# Designing an antibody Fv against an ABM domain-containing protein

The target is an ABM domain-containing protein from Bacillaceae.

Target sequence: MNDEITVFMEYKIKAEFDEQYKTLMNSISSKLNAGGAADVHWYKAADQDSLYVEFFKVETYSMYLSLKEARLQKDVPVYSKLHEMIDGGAAKLHCWAFIKQNLEGKD

Starting Fv, numbered sequentially along each chain: VH: QVQLQQSGAEVKKPGESLKISCEASGYSSTLFWIGWVRQMPGKGLEWMGIILIADSYTRYSPPFQGQVTITADRSITTAYLEWSSLKASDTAMYYCARDVNRGFGGHFDPWGQGTLVTVSS VL: DIQMTQSPDSLAVSLGERATINCESSQTLHYVDDEFKLLAWYQQKPGQPPKLLISWGDELASGVPDRFSGSGSGTSFTLTISSLQAEDVAVYYCQQFFSPPVTFGQGTRLEIK

Computed backbone of the complex, before any changes:
């Protein structure tokens, strides 16, 4: 049984890129869907300026690793463009993978 | 340098099964996406589907869903295209190719040399 | 699905002259203000697999001569060969990778006049 992976991508966007980043996020969401990601959600931190989180699901851990590799390398132009907008560059793009745990719902 | 080597040409009869292969070399990881493309005689290129070698995660183009099976053997870094019952209309050249955008609906480089499949009575 | 239509279906061009191949998509292949066009061009010589020429609308693939160029935006894209050489006789395909399933144009046959 393959475990579905919940992925978090977290980064802070430079203030001067706020509007351009919104346009880029449309492209990122489209590429995630094309790559088989599901339930793509996008959040801005309520308590930190310009901090954003992407939240989505991929079907396997290997899909997560492939996506992470693409996000951290400069050979995918959409993601390379994102690195230019991140405060501190690609080194400040943080990525985590989680496996949903089930709370026991008996009673 | 990534290279894709496909299995040899096949001549088959309608109703027979077939499995053709695409072996990848020149890299150190199984995080490798292989797409399959059909080219019918005298026709253009048709994307059939894609597979991640590492775990055999697959996606098909809708016309090919249920018509072929794409599989992989990660121990030899090889993708396969399989028919359970060939039809004369399956006569075509079949290419494998690497998705350079790592499965994100990308474009392809490099391509395998192709496998000609001929299905006739 | 995004439909890709090439024109002309075939053309003949004299050696050393410019060849122009057009590709039209049924919807735009980039987001507003995004400079990256999600379109590729391939060359297929007789008896050979396709070979990537151009990615992202205008990026020349490694080892491809600089007489090849890509241009265009929105739904209209062009492959240009500035000075046709004999080895350029082939069928040329455009391909969108904006939205799955990825789709190809029907191909354009280029011949020496």
């Amino acid at each position: 049984m393959n475990d579905e992976i919940t992925v978090f991508m977290e980064y802070k966007i430079k203030a001067e890129f706020d509007e351009q980043y919104k346009t880029l996020m449309n492209s990122i969401s489209s590429k995630l869907n094309a790559g088989g990601a599901a339930d793509v959600h996008w959040y801005k931190a309520a308590d930190q300026d310009s901090l954003y989180v992407e939240f989505f699901k991929v079907e396997t851990y290997s899909m997560y690793l492939s996506l992470k590799e693409a996000r951290l390398q400069k050979d995918v132009p959409v993601y390379s463009k994102l690195h230019e907008m991140i405060d501190g560059g690609a080194a400040k793009l943080h990525c985590w993978a989680f496996i949903k745990q089930n709370l026991e719902g008996k009673d | 340098q990534v290279q894709l080597q496909q299995s040899g040409a096949e001549v088959k009869k309608p109703g027979e099964s077939l499995k053709i292969s695409c072996e990848a070399s020149g890299y150190s990881s199984t995080l490798f996406w292989i797409g399959w493309v059909r080219q019918m005689p005298g026709k253009g290129l048709e994307w059939m589907g894609i597979i991640l070698i590492a775990d055999s995660y697959t996606r098909y183009s809708p016309p090919f869903q249920g018509q072929v099976t794409i599989t992989a053997d990660r121990s030899i870094t090889t993708a396969y295209l399989e028919w359970s019952s060939l039809k004369a209309s399956d006569t075509a050249m079949y290419y494998c190719a690497r998705d350079v955008n790592r499965g994100f609906g990308g474009h392809f480089d490099p391509w395998g040399q192709g496998t000609l499949v001929t299905v006739s009575s | 699905d995004i439909q890709m239509t090439q024109s002309p279906d075939s053309l003949a061009v004299s050696l050393g002259e410019r060849a122009t191949i057009n590709c039209e998509s049924s919807q735009t292949l980039h987001y507003v203000d995004d400079e990256f066009k999600l379109l590729a061009w391939y060359q297929q010589k007789p008896g050979q697999p396709p070979k990537l020429l151009i990615s992202w609308g205008d990026e020349l693939a490694s080892g491809v001569p600089d007489r090849f160029s890509g241009s265009g935006s929105g739904t209209s894209f062009t492959l240009t060969i500035s000075s046709l050489q004999a080895e350029d006789v082939a069928v040329y395909y455009c391909q969108q990778f904006f939205s799955p399933p990825v789709t190809f144009g029907q191909g354009t046959r280029l011949e020496i006049k």

Every structure and every effect on binding described here is computed, a judgment drawn from how a structure prediction model rates the interface, and none is measured.

## CDR-L1, CDR-H2 and the tip of CDR-H3

What happens with light-chain D33F + D34N?

Predicted affinity is far lower, and the starting Fv remains the working design. In CDR-L1, D34 hydrogen bonds to target S27, while D33 has no stable contact. The replacements remove two negative charges and add a bulky ring, and the model can no longer place the antibody reliably. A disturbed bond to S27 or an altered loop shape could be responsible.

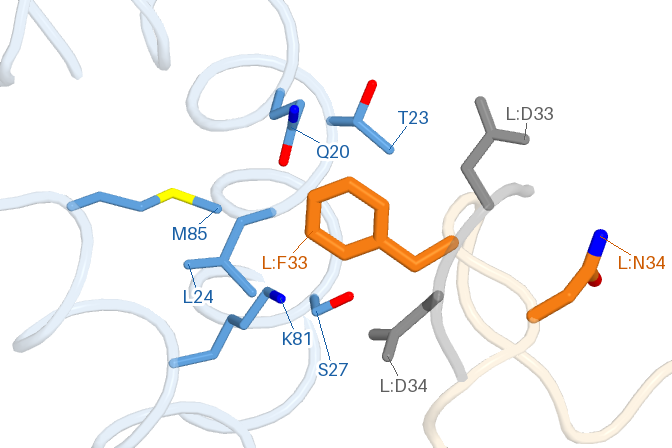
Light-chain D33F + D34N near target T23, L24, S27 and K81, with old side chains in gray, new ones in orange and target residues in blue. Throughout, dashed lines are the polar contacts of just the one model drawn; the text follows the consensus of the predictions, so the two can differ.

How does heavy-chain A54T + Y57E fare?

This candidate is expected to be a much weaker binder and is dropped. In CDR-H2, A54 only grazes target S62, but Y57 lies against target E59 and M63. With the new arrangement uncertain, the cause is an inference: glutamate takes away an aromatic surface suited to methionine and would bring a negative charge close to E59.

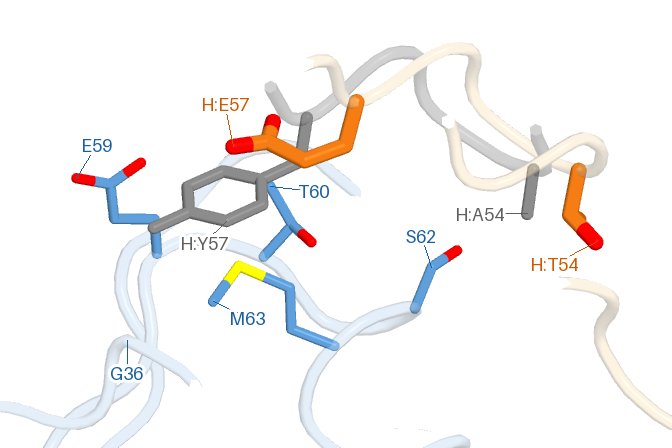
Heavy-chain A54T + Y57E beside target E59, T60, S62 and M63.

What about heavy-chain D55A + F104N?

The pair is predicted to be severely damaging, so it is not kept. D55 in CDR-H2 hydrogen bonds to target T60 and rests against T60 and S62. F104 in CDR-H3 meets target K31, G35 and L67, and its backbone bonds to K31. No dependable complex emerges. Alanine cannot make the side-chain bond and asparagine offers little nonpolar surface, so either loss could matter.

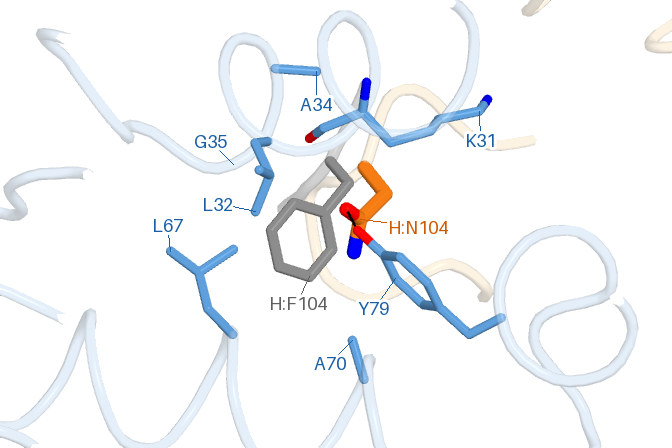
Heavy-chain F104N among target K31, G35, L67 and Y79.

And heavy-chain D55A + light-chain Y31N?

By the model, this candidate is far less likely to bind, and the working design stands. Besides giving up the bond to target T60, it removes the CDR-L1 ring that lies along target N26, S27 and S30. Its placement is again unresolved. Sharing D55A with the previous candidate makes that replacement a suspect, though it is never tested alone.

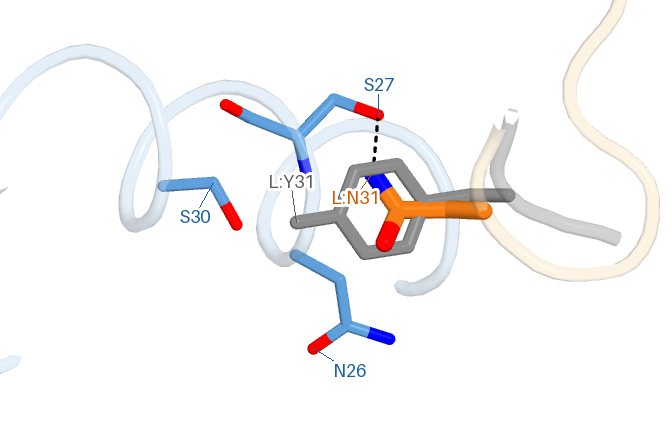
Light-chain Y31N next to target N26, S27 and S30.

## The heavy-chain loops and CDR-L3

What does heavy-chain N101E + F104L do?

Predicted affinity is higher, and this becomes the working design. N101 in CDR-H3 has no lasting contact, whereas E101 forms a salt bridge with target K31. L104 keeps the backbone bond and contact with K31, trading target G35 and L67 for Y79. Light-chain Y31 loses touch with target S30. The charge pair plausibly helps, and leucine keeps position 104 hydrophobic, but their contributions cannot be separated.

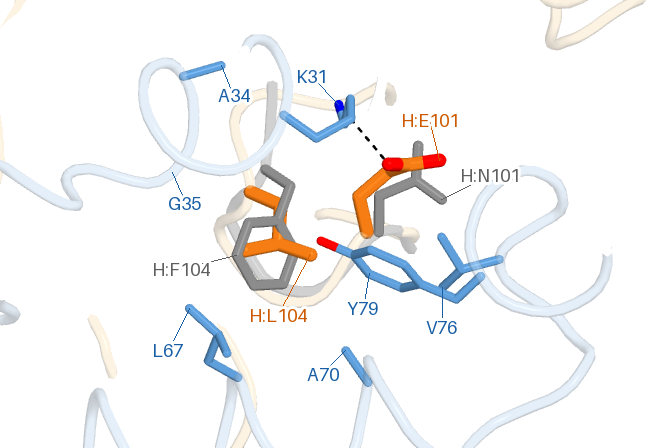
Heavy-chain N101E + F104L around target K31, G35, L67 and Y79.

What follows from heavy-chain L52Q + R59Q?

The model expects a far weaker binder, so neither replacement goes forward. L52 in CDR-H2 sits against target S62 and M63, while R59 bonds to the backbone of target A34 and touches G36. The model settles on no trustworthy arrangement afterward. Polar glutamine may be a poor substitute for leucine beside a methionine, although R59Q could also contribute.

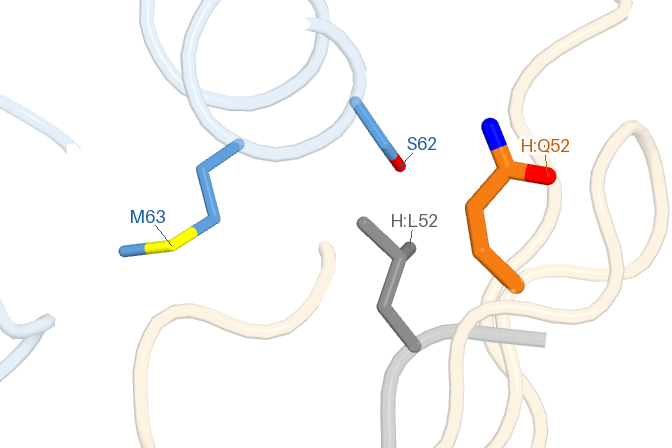
Heavy-chain L52Q facing target S62 and M63.

How does the interface respond to heavy-chain L31W + light-chain P100L?

The combination is predicted to be very damaging and is discarded. L31 in CDR-H1 fits against target S62 and L65, and P100 in CDR-L3 against target A34. Both side chains grow, and the loop loses proline's rigidity. Crowding is a reasonable guess, but there is no reliable structure to confirm it.

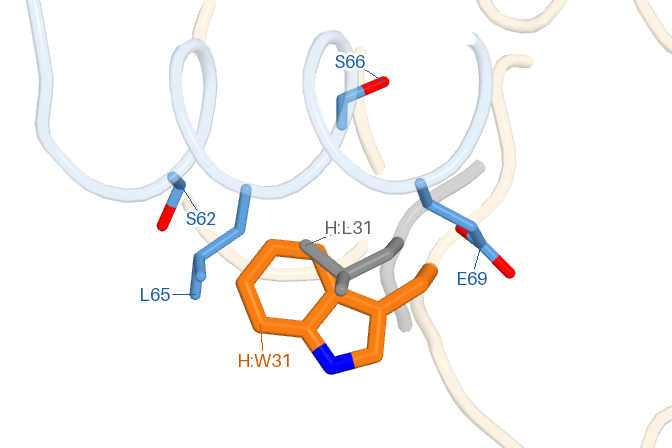
Heavy-chain L31W near target S62, L65, S66 and E69.

What comes of heavy-chain R59H + G105A?

This candidate is more likely to bind, by the model, and takes over as the working design. H59 gives up arginine's contacts with target A34 and G36. In CDR-H3, A105 rests against A34 in place of glycine's backbone bond to target K31. The antibody shifts: heavy-chain L104 leaves target Y79 for G36, and light-chain Y31 regains target S30. The added methyl group may improve the fit at the end of this helix, and the arginine is evidently dispensable in this setting.

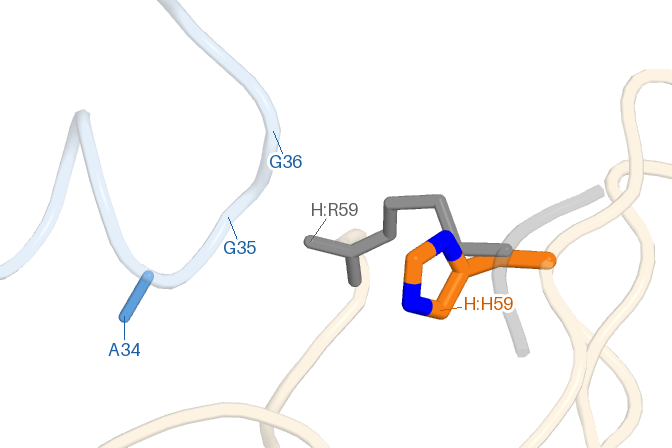
Heavy-chain R59H beside target A34, G35 and G36.

## The light-chain loops and their heavy-chain partners

What is the effect of light-chain H30T + E59R?

The pair is predicted to be advantageous, and both replacements join the working design. Position 30 in CDR-L1 stays clear of the target. In CDR-L2, the glancing contact of E59 with target P77 becomes a fuller one with R59, and light-chain W56 picks up target K31. Arginine's long side chain may cover the proline better, though an indirect effect of H30T remains possible.

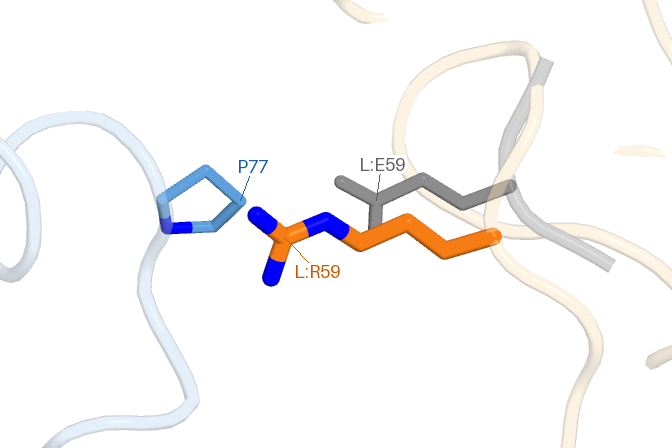
Light-chain E59R at target P77.

Where does heavy-chain R102G + light-chain D33N lead?

Predicted affinity is about the same, and the working design is retained. R102 in CDR-H3 forms salt bridges with target E69 and D75, contacts A70, and bonds through its backbone to S66. G102 merely brushes S66. Light-chain N33 makes a faint new contact with target T23, while light-chain W56 loses target K31. The contacts do not explain why so much loss is tolerated.

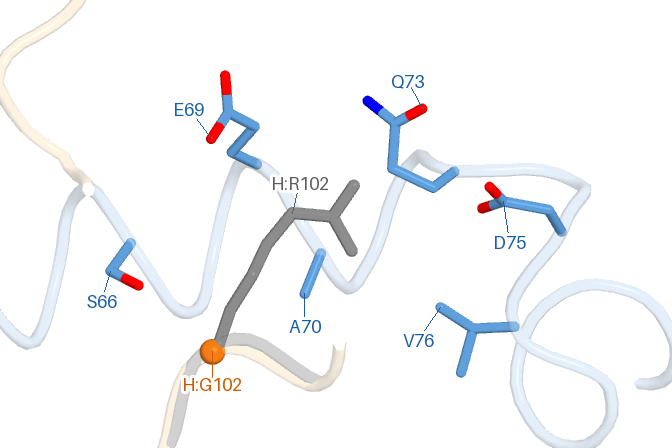
Heavy-chain R102G near target S66, E69, A70 and D75.

What results from heavy-chain E101S + light-chain R59F?

This candidate is expected to be a weaker binder and is set aside. S101 trades the salt bridge with target K31 for a backbone hydrogen bond, while F59 still lies against target P77. Light-chain Y31 moves from target S27 and V78 to N26, light-chain F36 gains S27, and light-chain P100 leaves target A34 as heavy-chain A105 gains a backbone bond to it. Losing the charge pair is the simplest explanation, though phenylalanine may share the blame.

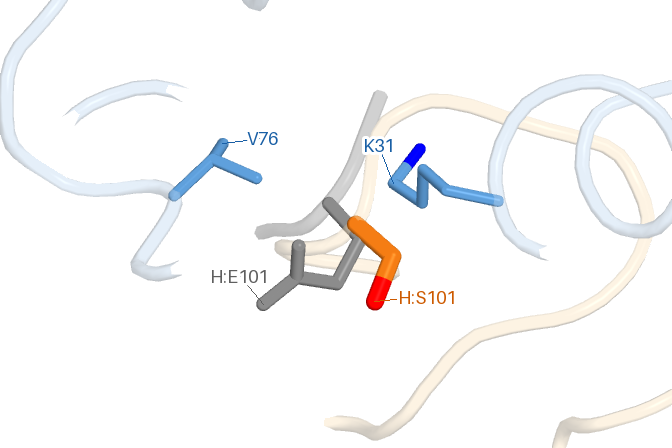
Heavy-chain E101S with target K31 and V76.

How about heavy-chain S56G + light-chain P100A?

The replacements are predicted to be tolerated, with no clear gain, and are not adopted. Position 56 in CDR-H2 has no persistent contact either way. A100 loses proline's contact with target A34, while heavy-chain A105 gains a backbone bond to that residue, which may compensate.

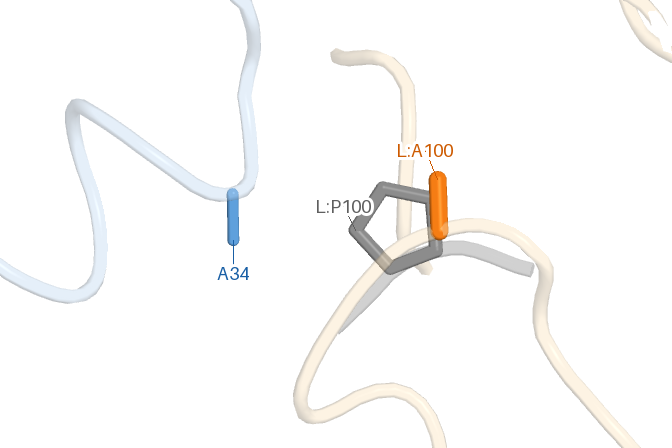
Light-chain P100A beside target A34.

What does the model make of light-chain V32I + R59K?

It finds this candidate about as likely to bind, leaving the working design in place. In CDR-L1, V32 contacts target T23 and L24, whereas I32 meets N26. K59 only skims target D75 and P77, and light-chain W56 loses target K31. Both replacements conserve side-chain character, which may be why the rearrangement matters little.

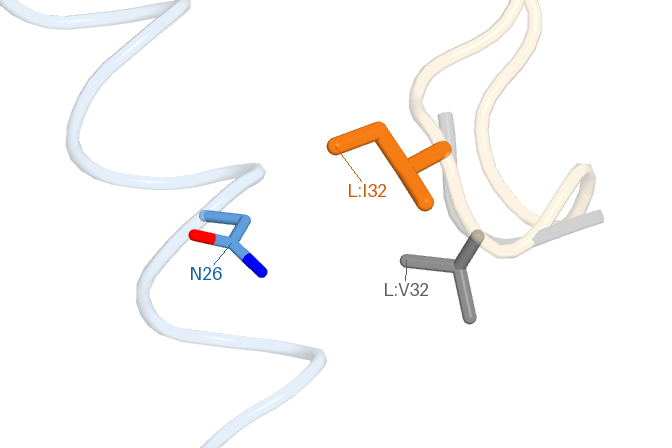
Light-chain V32I near target N26, with the old binder laid onto the new pose.

What happens with light-chain W56V + P100Y?

Predicted affinity is much lower, and the pair is rejected. W56 in CDR-L2 spans target K31, P77 and V78, but valine reaches only P77. Y100 still contacts target A34. The antibody shifts, and heavy-chain A105 and light-chain F97 gain backbone bonds to K31. However, heavy-chain W33 loses target M63, Y57 its bond to target E59, and L104 its backbone bond to target G35. Less bulk at 56 and more at 100 may together unseat the heavy chain.

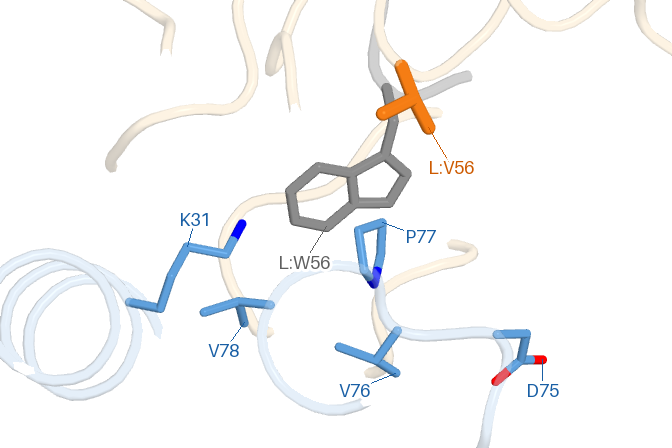
Light-chain W56V among target K31, D75, P77 and V78.

## The complete interface

The best design carries heavy-chain R59H + N101E + F104L + G105A and light-chain H30T + E59R. Its interface is modelled with confidence, and its predicted affinity is far higher than that of the starting Fv.

Its sequence is: VH: QVQLQQSGAEVKKPGESLKISCEASGYSSTLFWIGWVRQMPGKGLEWMGIILIADSYTHYSPPFQGQVTITADRSITTAYLEWSSLKASDTAMYYCARDVERGLAGHFDPWGQGTLVTVSS VL: DIQMTQSPDSLAVSLGERATINCESSQTLTYVDDEFKLLAWYQQKPGQPPKLLISWGDRLASGVPDRFSGSGSGTSFTLTISSLQAEDVAVYYCQQFFSPPVTFGQGTRLEIK

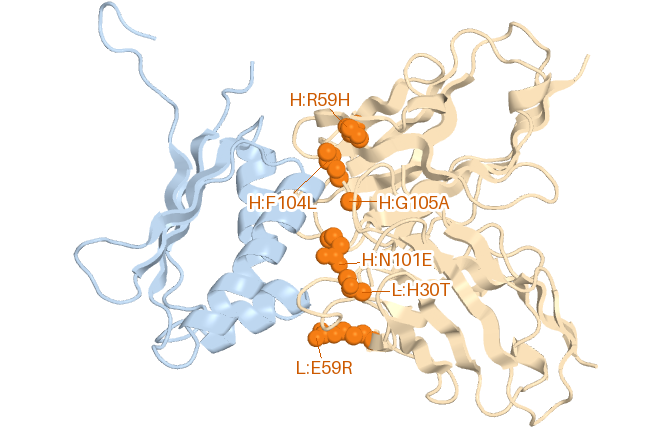
The whole final complex, with the target in pale blue, the binder in pale orange and side chains that differ from the start as orange spheres.

What does this target want from a binder?

Around target K31 to G36, the predictions favor an acidic side chain at heavy-chain 101, a hydrophobic one at 104 and alanine at 105. Along target E59 to S66, they favor keeping heavy-chain L31 and L52 for nonpolar contact, aromatic W33 and Y57 against M63, and D55 for its bond to T60.

On the light chain, aromatic Y31, F36 and W56 cover the helices around target S27, K31, P77 and V78, while E35 pairs with target K81. A long basic residue suits light-chain 59, and proline or alanine suits 100. Heavy-chain R102 appears less essential than its salt bridges suggest.

The predictions discourage shrinking the aromatic contacts, adding polarity beside target M63, removing the acid at heavy-chain 55 or 101, enlarging heavy-chain 31 or light-chain 100, and combining light-chain D33F + D34N. Because every replacement comes in a pair, each single-position preference remains an inference.